Designing a Minibinder Against the Streptomyces Acyl Carrier Protein

Let's begin with a single serine. It sits at the start of a helix on our target, the acyl carrier protein from Streptomyces, and in carrier proteins this is the residue that carries the phosphopantetheine arm. Here is the chain we want to bind, which may be one domain of a larger protein.

Target sequence: MTASDLDHGNPAPRTAGSSPDEVRAWLIDCVAEHVRLPAEEIAPETPLAAYGLDSITAVSISIRIEDHFAITLDANAMWDHPTVAALAEMLSGRLLSAA

The serine is Ser55. Asp54 comes just before it and Ile56 just after. Around them the surface offers greasy patches at Val59, Ile63 and Trp79, and negative charge at Glu66 and Asp67. Our binder is a 91-residue minibinder, and this is where it starts.

Starting binder sequence: MEESEAELLERIKKALDSENPREELERIMREYSGGFTVFIIFVLLIIEFKDSDLWVQAKKIIRHYLKNGGGDEELQELIAEFLEDFIKKKQ

Computed backbone of the complex, before any changes:
């Protein structure tokens, strides 16, 4: 983990210890920033496409996930896991396996 | 004239199946300033095909675009290099 990634107010990347609820909360904030909605309007079970995500925004979110959690995502991750809930579940599984 | 993302995707798929993919793709790119719109469709194709090497390269280009806004020479060079690699992999 590097200290240089802390200037955006995001939680520092973690190698372990992130619970599914913590990952979900971070994802909600990340999506909210990208679609310019209040975090409270991001429903974990709503398909991300319903928020008007275009392909660039979806890829931008995936890149930010990679940087924050220090993992590598497949190109199709955002499409295979099309909700915050699905992404959080996949990420939590990945983070536990990497530990 | 604005073309939908789906219509452009179909044109690019036809160009990739043509006898001269590079020439056909370059014709399409000349219709779009800077080539970034065409590059986005290639990102969609990479996602469909799950090609990890092209994905790494595409992420570099997208990070460059998000930082710099597009339209610079470095972005155009990165996109041109990407297209060469993409076409080579599809042959």
């Amino acid at each position: 983990m590097t200290a240089s990634d802390l200037d955006h107010g995001n939680p520092a990347p973690r190698t372990a210890g992130s619970s599914p609820d913590e990952v979900r909360a971070w994802l909600i904030d990340c999506v909210a920033e990208h679609v310019r909605l209040p975090a409270e309007e991001i429903a974990p079970e709503t398909p991300l496409a319903a928020y008007g995500l275009d392909s660039i925004t979806a890829v931008s979110i995936s890149i930010r996930i990679e940087d924050h959690f220090a993992i590598t995502l497949d190109a199709n991750a955002m499409w295979d896991h099309p909700t915050v809930a699905a992404l959080a579940e996949m990420l939590s599984g990945r983070l536990l396996s990497a530990a | 004239m604005e073309e939908s993302e789906a219509e452009l995707l179909e044109r690019i798929k036809k160009a990739l199946d043509s006898e001269n993919p590079r020439e056909e793709l370059e014709r399409i790119m000349r219709e779009y300033s800077g080539g970034f719109t065409v590059f986005i469709i290639f990102v969609l194709l990479i996602i469909e095909f799950k090609d990890s090497d092209l994905w790494v390269q595409a992420k570099k280009i997208i990070r460059h675009y998000l930082k710099n806004g597009g339209g610079d020479e470095e972005l155009q060079e990165l996109i041109a290099e990407f297209l060469e690699d993409f076409i080579k992999k599809k042959q």

Nothing here is measured: the structures are computed, and each shift in binding is read from how a structure prediction model rates the variant's interface. For the starting design, our first current lead, the model finds no placement it can commit to.

The first variant is F36L/I47F/I62L, with two edits in the binder's helix 3 and one in helix 4. It is predicted to diminish binding, so the starting design remains the current lead. All three edits exchange one greasy side chain for another, changing shape but not polarity. Neither the old binder nor the new one settles on the target, so there are no dependable contacts to compare, and the reason stays open.

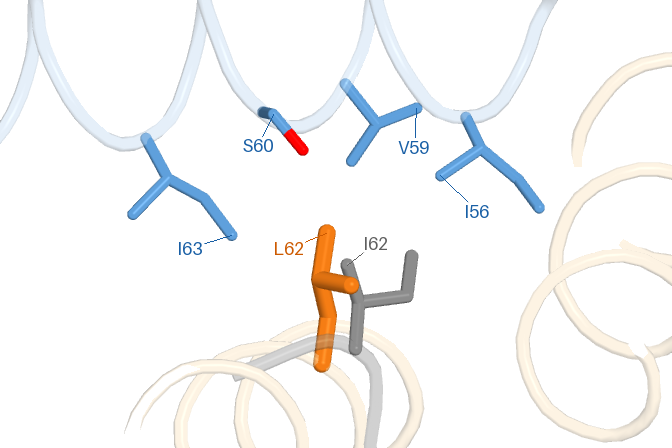
Close-up of I62L, with the old side chain in gray, the new one in orange, and the target's Ile56, Val59, Ser60 and Ile63 in blue. In every panel, a dashed line is a polar contact in that particular model; the discussion ignores those that don't recur across predictions.

Next comes K59E/R63A/L66V, all in helix 4. This variant is also predicted to diminish binding, and the current lead stays put. Again the model gives no reliable contacts before or after. The chemistry does suggest something: Lys59 and Arg63 are positive, the target is rich in acid, and the variant removes one positive charge and reverses the other. That loss of attraction may be the cause, though L66V changes too.

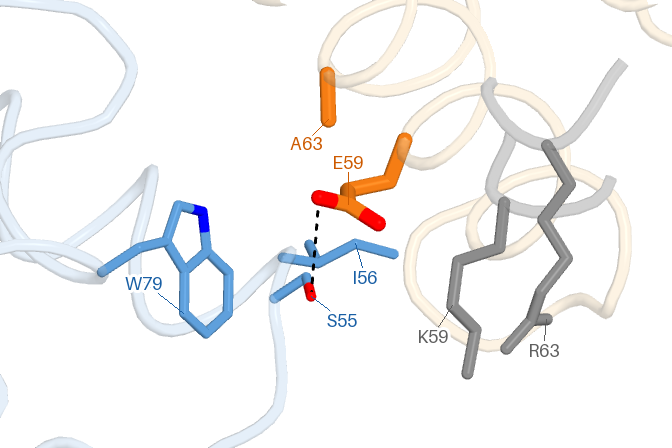
Close-up of K59E and R63A, with the old binder laid onto the new pose, near the target's Ser55, Ile56 and Trp79.

The next variant is F39L/I47L/S52N/I62V, two edits in helix 3 and two in helix 4. It is predicted to boost binding and becomes the current lead. The binder now has a defined place to sit. Its Leu39 rests against the target's Ile56, Leu47 against Trp79, and Val62 against Val59 and Ile63. The side chain of Asn52 hydrogen-bonds to the backbone of Ala75. Compact greasy side chains probably suit these patches, but four edits arrive together and none can claim the gain alone.

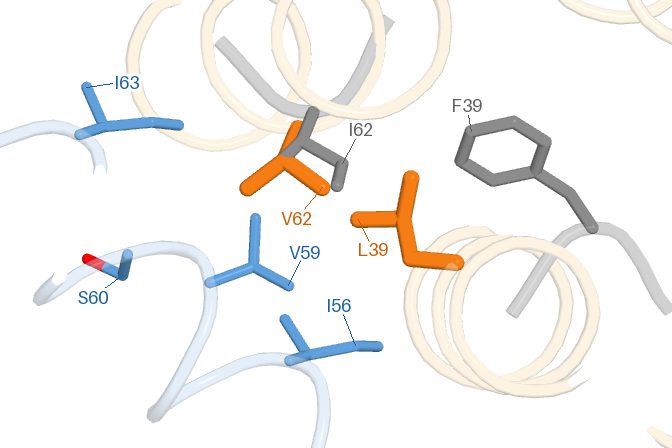
Close-up of I62V and F39L beside the target's Ile56, Val59, Ser60 and Ile63.

On that lead we try F36A/L39S/I40A/L47F, all in helix 3. The variant is predicted to diminish binding, and the lead is kept. Before the edits, Phe36, Leu39 and Ile40 all lie against the target's Ile56. The two alanines hardly reach it, while Ser39 and Phe47 hold their old partners, Ile56 and Trp79. Elsewhere, the binder's Val43 lets go of Ile56, and Trp55 loses both Trp79 and a hydrogen bond to the backbone of Asp74. The likely trouble is lost greasy cover over Ile56.

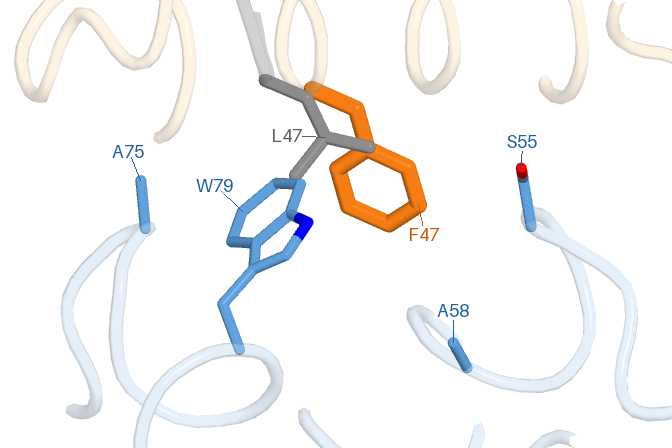
Close-up of L47F beside the target's Ser55, Ala58, Ala75 and Trp79.

Now F36K/I40N/K50R: two edits in helix 3 and one in the loop that follows. This variant is predicted to boost binding, and it takes over as the current lead. Phe36 and Ile40 had both rested on Ile56. Lys36 instead forms a salt bridge with the target's Asp54. Asn40 packs on Asp54 and Ile56, its side chain hydrogen-bonds to Asp54, to Ser55 and to the backbone of Ser55 and Ile56, and its own backbone bonds to Ser55. Arg50 keeps Asn76, adds Trp79 and pairs with Asp80. Meanwhile the binder's Glu5, a negative charge sitting close to Asp54, moves out of contact. Matching polar and positive groups to this acidic corner plausibly helps, although the three edits can't be separated.

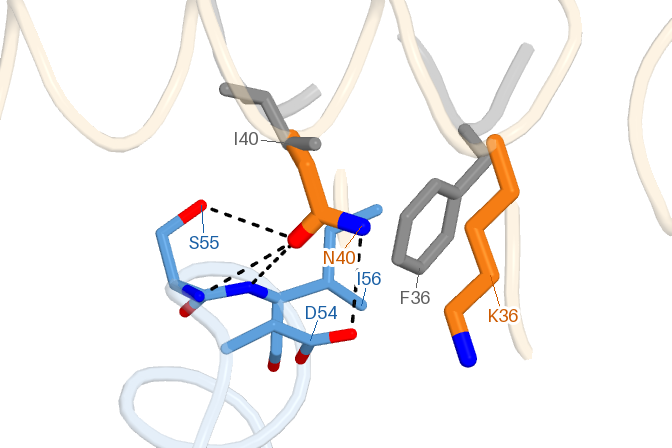
Close-up of I40N and F36K beside the target's Asp54, Ser55 and Ile56.

The following variant is E5F/W55M, one edit in helix 1 and one in helix 4. It is predicted to boost binding and becomes the current lead. Position 5 makes no lasting contact with the target before or after. Trp55 had touched Val59, Ser62, Asp74 and Ala75 and hydrogen-bonded to the backbone of Leu73; the smaller Met55 keeps only Val59 and Ala75. Nearby, the binder's Val43 gains Val59 and the side chain of Lys59 picks up the backbone of Leu73, while Val62 drops Ile56. That is a mixed ledger, and it doesn't really explain the gain.

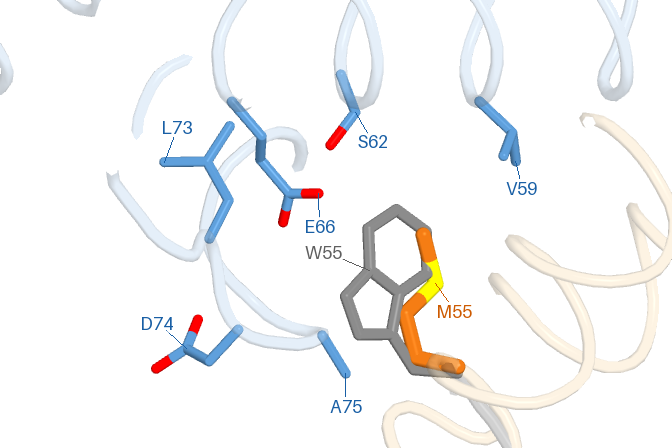
Close-up of W55M beside the target's Val59, Ser62, Glu66, Leu73, Asp74 and Ala75.

Next is R11K/N40D/V43L/L44A, with one edit in helix 1 and three in helix 3. The variant is predicted to diminish binding sharply, so the lead holds. Position 11 has no lasting contact either way. Asp40 keeps its bonds to the backbone around Ser55 but loses those to the side chains of Asp54 and Ser55, and now sets a negative charge beside the negative Asp54. Leu43 gives up Val59 for Ile56, and Ala44 loses the backbone hydrogen bond that Leu44 made to Ser55. Repulsion at position 40 is a reasonable suspect, but not an isolated one.

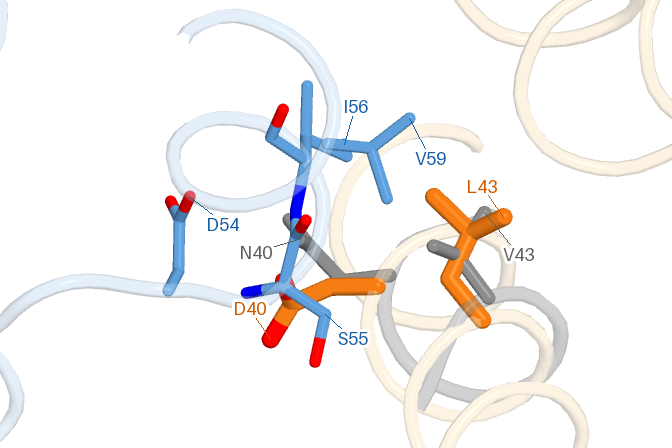
Close-up of N40D and V43L beside the target's Asp54, Ser55, Ile56 and Val59.

Then comes L47A/E48F/A58I/K59M, two edits in helix 3 and two in helix 4. It is predicted to diminish binding sharply, and the lead is unchanged. In the lead, Leu47 lies on Ser55 and Val59 and its backbone bonds to Trp79, Glu48 touches Trp79, and Ala58 only grazes Val59. Lys59 packs on Ile63 and Glu66, forms a salt bridge with Glu66 and bonds to the backbone of Leu73. With all four edits the model loses the placement altogether. Methionine can't replace lysine's charge opposite Glu66, which may be part of the damage.

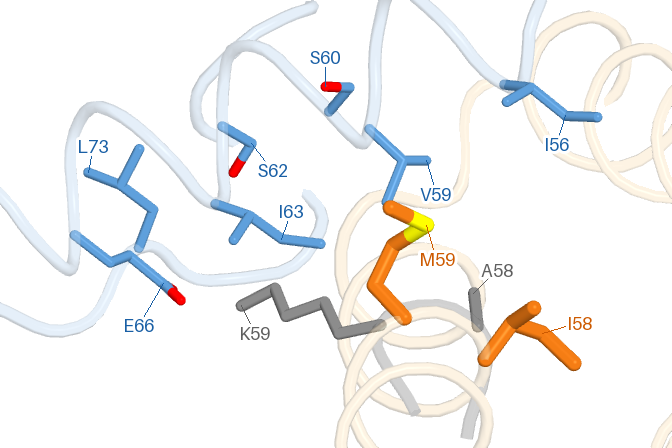
Close-up of K59M and A58I, with the variant laid onto the earlier design's pose, near target residues including Val59, Ile63, Glu66 and Leu73.

K36A/V43A/K59E edits helix 3 twice and helix 4 once. This variant too is predicted to diminish binding sharply, and the lead stays. Lys36 had been lying along Ile56, Val43 against Ser55 and Val59, and Lys59 in its salt bridge with Glu66. No settled pose survives. Putting a glutamate where the lysine faced Glu66 turns attraction into likely repulsion, yet the two alanines also trim contact, so the blame is shared.

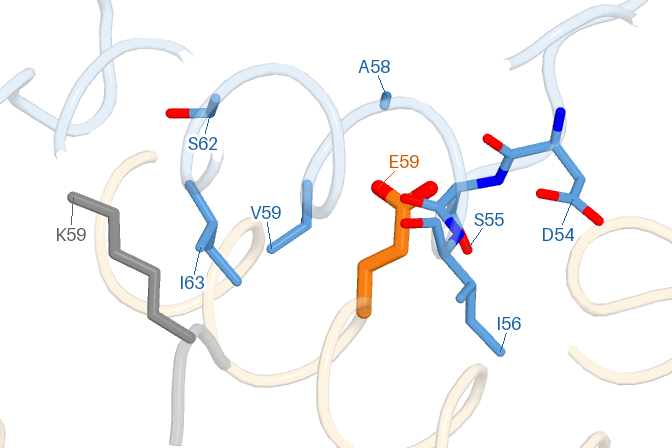
Close-up of K59E, with the variant laid onto the earlier design's pose, near target residues including Ser55, Ile56, Val59 and Ile63.

The next variant, N40S/L66Q, has one edit in helix 3 and one in helix 4. It is predicted to diminish binding sharply, and the lead remains. Asn40 had held Asp54, Ser55 and Ile56, while Leu66 rested on Ser60. Afterward the model can't place the binder with any assurance. Serine is shorter than asparagine, and glutamine is more polar than leucine, but this pair alone can't tell us which change matters.

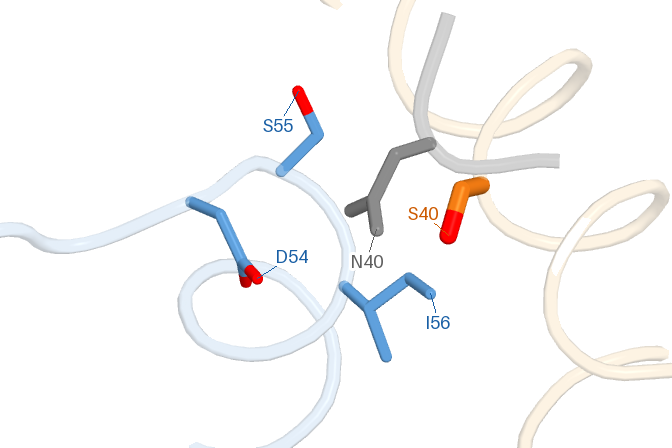
Close-up of N40S beside the target's Asp54, Ser55 and Ile56.

Consider L39I/L47I/R50A/A58E: two edits in helix 3, one in the loop, one in helix 4. The variant is predicted to diminish binding sharply, leaving the lead in place. Leu39 had packed on Ile56, Leu47 on Ser55 and Val59, and Arg50 on Asn76 and Trp79, with Ala58 just brushing Val59. None of this persists in a dependable pose. Cutting the long Arg50 back to alanine probably uncovers Trp79, though three other edits ride along.

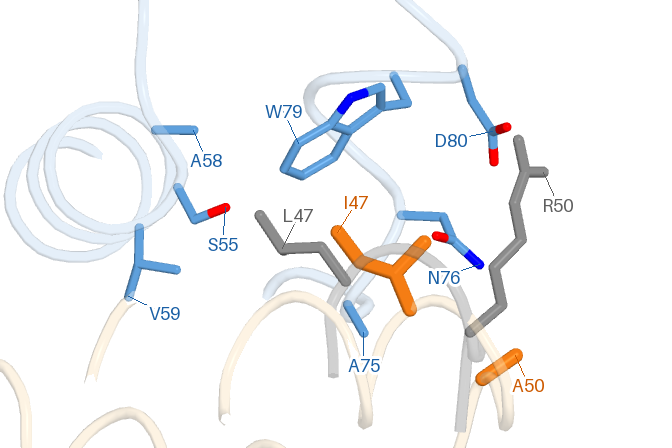
Close-up of L47I and R50A beside target residues including Ser55, Val59, Asn76 and Trp79.

Now a single edit in helix 3, N40S. It is predicted to leave binding essentially unchanged, and the current lead is retained. Asn40's side-chain bonds to Asp54 and the Ser55 region disappear, as does its packing on Asp54 and Ile56. Only the backbone hydrogen bond to Ser55 remains. So that rich set of side-chain contacts seems to add little on balance. It also means that the earlier collapse of N40S/L66Q needs L66Q, either alone or in combination.

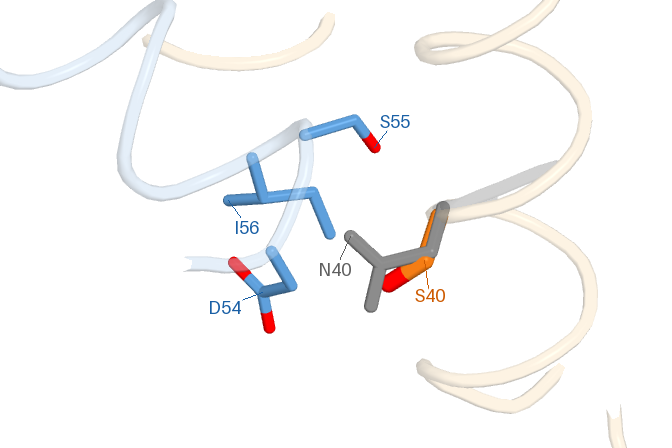
Close-up of N40S as a single edit, beside the target's Asp54, Ser55 and Ile56.

N40Q/L44I/D51Y/Y65F spreads its edits over helix 3, the loop and helix 4. It is predicted to diminish binding sharply, and the lead stands. In the lead, Leu44's backbone bonds to Ser55, Tyr65 lies on Ile56, and Asp51 scarcely meets Ala75. The variant finds no trustworthy pose. Glutamine has asparagine's amide on a longer side chain, so a poor fit at position 40 is possible, but the contacts can't single out any of the four.

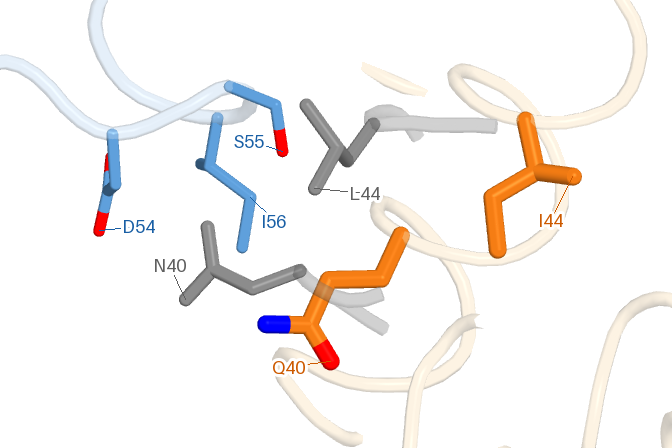
Close-up of N40Q and L44I beside the target's Asp54, Ser55 and Ile56.

V43A/L44Y changes two neighbors in helix 3. The variant is predicted to diminish binding sharply, and the lead is kept. Ala43 still touches Ser55 and gains Ile56, but loses Val59. Tyr44 keeps the backbone hydrogen bond to Ser55, while nearby Asn40 loses both its backbone and side-chain bonds to that serine. The much bulkier tyrosine may disturb the close approach here, though V43A could contribute.

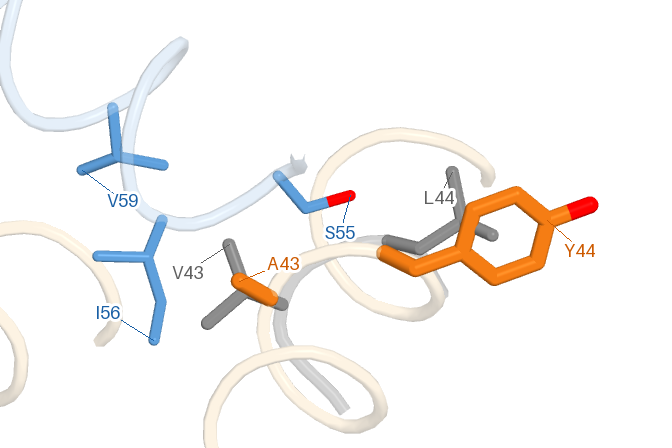
Close-up of V43A and L44Y beside the target's Ser55, Ile56 and Val59.

Another single edit follows, I46A in helix 3. It is predicted to boost binding and becomes the current lead. Position 46 has no lasting contact with the target, as isoleucine or as alanine. Around it, the binder's Val43 gains Ile56 and Met55 loses Val59. Any benefit must therefore be indirect, and these small shifts don't account for it.

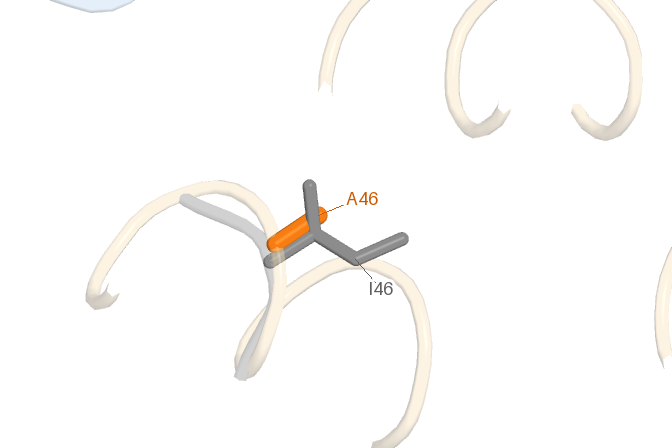
Close-up of I46A, where no target residue is close enough to be drawn.

M55A/K59L makes two edits in helix 4. The variant is predicted to diminish binding sharply, and the lead remains. Met55 had rested on Ala75, and Lys59 had its salt bridge with Glu66, its packing on Ile63 and its bond to the backbone of Leu73. The placement is lost. Leucine is greasy enough for Ile63 but has no charge for Glu66, a likely cost, with M55A as a possible accomplice.

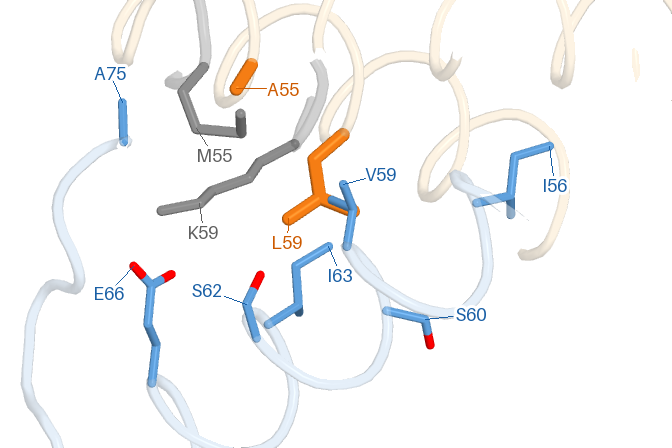
Close-up of K59L and M55A, with the variant laid onto the earlier design's pose, near target residues including Ile63, Glu66 and Ala75.

I12V/E26H/L66H places one edit in each of helices 1, 2 and 4. It is predicted to leave binding essentially unchanged, and the lead is not replaced. Positions 12 and 26 have no steady contact with the target in either version. Leu66 only skims Ser60, whereas His66 packs on it and forms a hydrogen bond. That extra bond brings no visible net gain in the prediction.

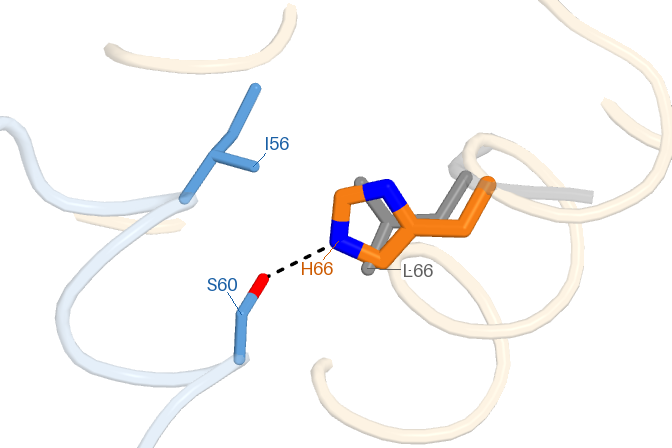
Close-up of L66H beside the target's Ile56 and Ser60.

So the best design overall is the I46A variant, predicted to bind far better than the starting design.

Final binder sequence: MEESFAELLERIKKALDSENPREELERIMREYSGGKTVLNIFVLLALEFRDNDLMVQAKKIVRHYLKNGGGDEELQELIAEFLEDFIKKKQ

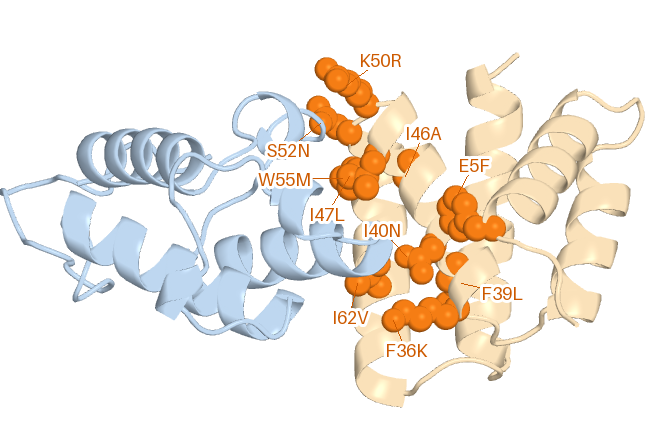
The whole final complex, with the target in pale blue, the binder in pale orange, and the side chains that differ from the start as orange spheres.

What does this target want from a binder? The predictions favor a helix laid across Ser55 and Ile56, with a second helix reaching toward Glu66. Position 59 gives the most consistent signal: lysine pairs with Glu66, and every variant replacing it, with glutamate, methionine or leucine, is predicted to do worse, though always alongside other edits. Keep a positive charge there. Arg63, which pairs with Asp67 in the final model, fits the same pattern on thinner evidence.

Near Asp54, lysine at position 36 is favored over the greasy or small side chains tried. At position 40, asparagine and serine are predicted to serve equally well; aspartate and glutamine appear only in losing combinations, and aspartate adds unwelcome negative charge.

For the greasy patches, the predictions favor medium-sized side chains: leucine at 39 and 47, and valine at 43 and 62. Position 44 is best left as leucine, whose backbone meets Ser55. Arginine at 50 covers Trp79, asparagine at 52 reaches the backbone of Ala75, and methionine at 55 rests on Ala75. Tyr65 sits on Ile56 and is also worth keeping.

Avoid negative charge facing the acidic residues, and avoid trimming the contact helix to alanine where it touches the target. Away from the contact, alanine can help, as I46A suggests. Most of these lessons come from edits made together, so test them one at a time.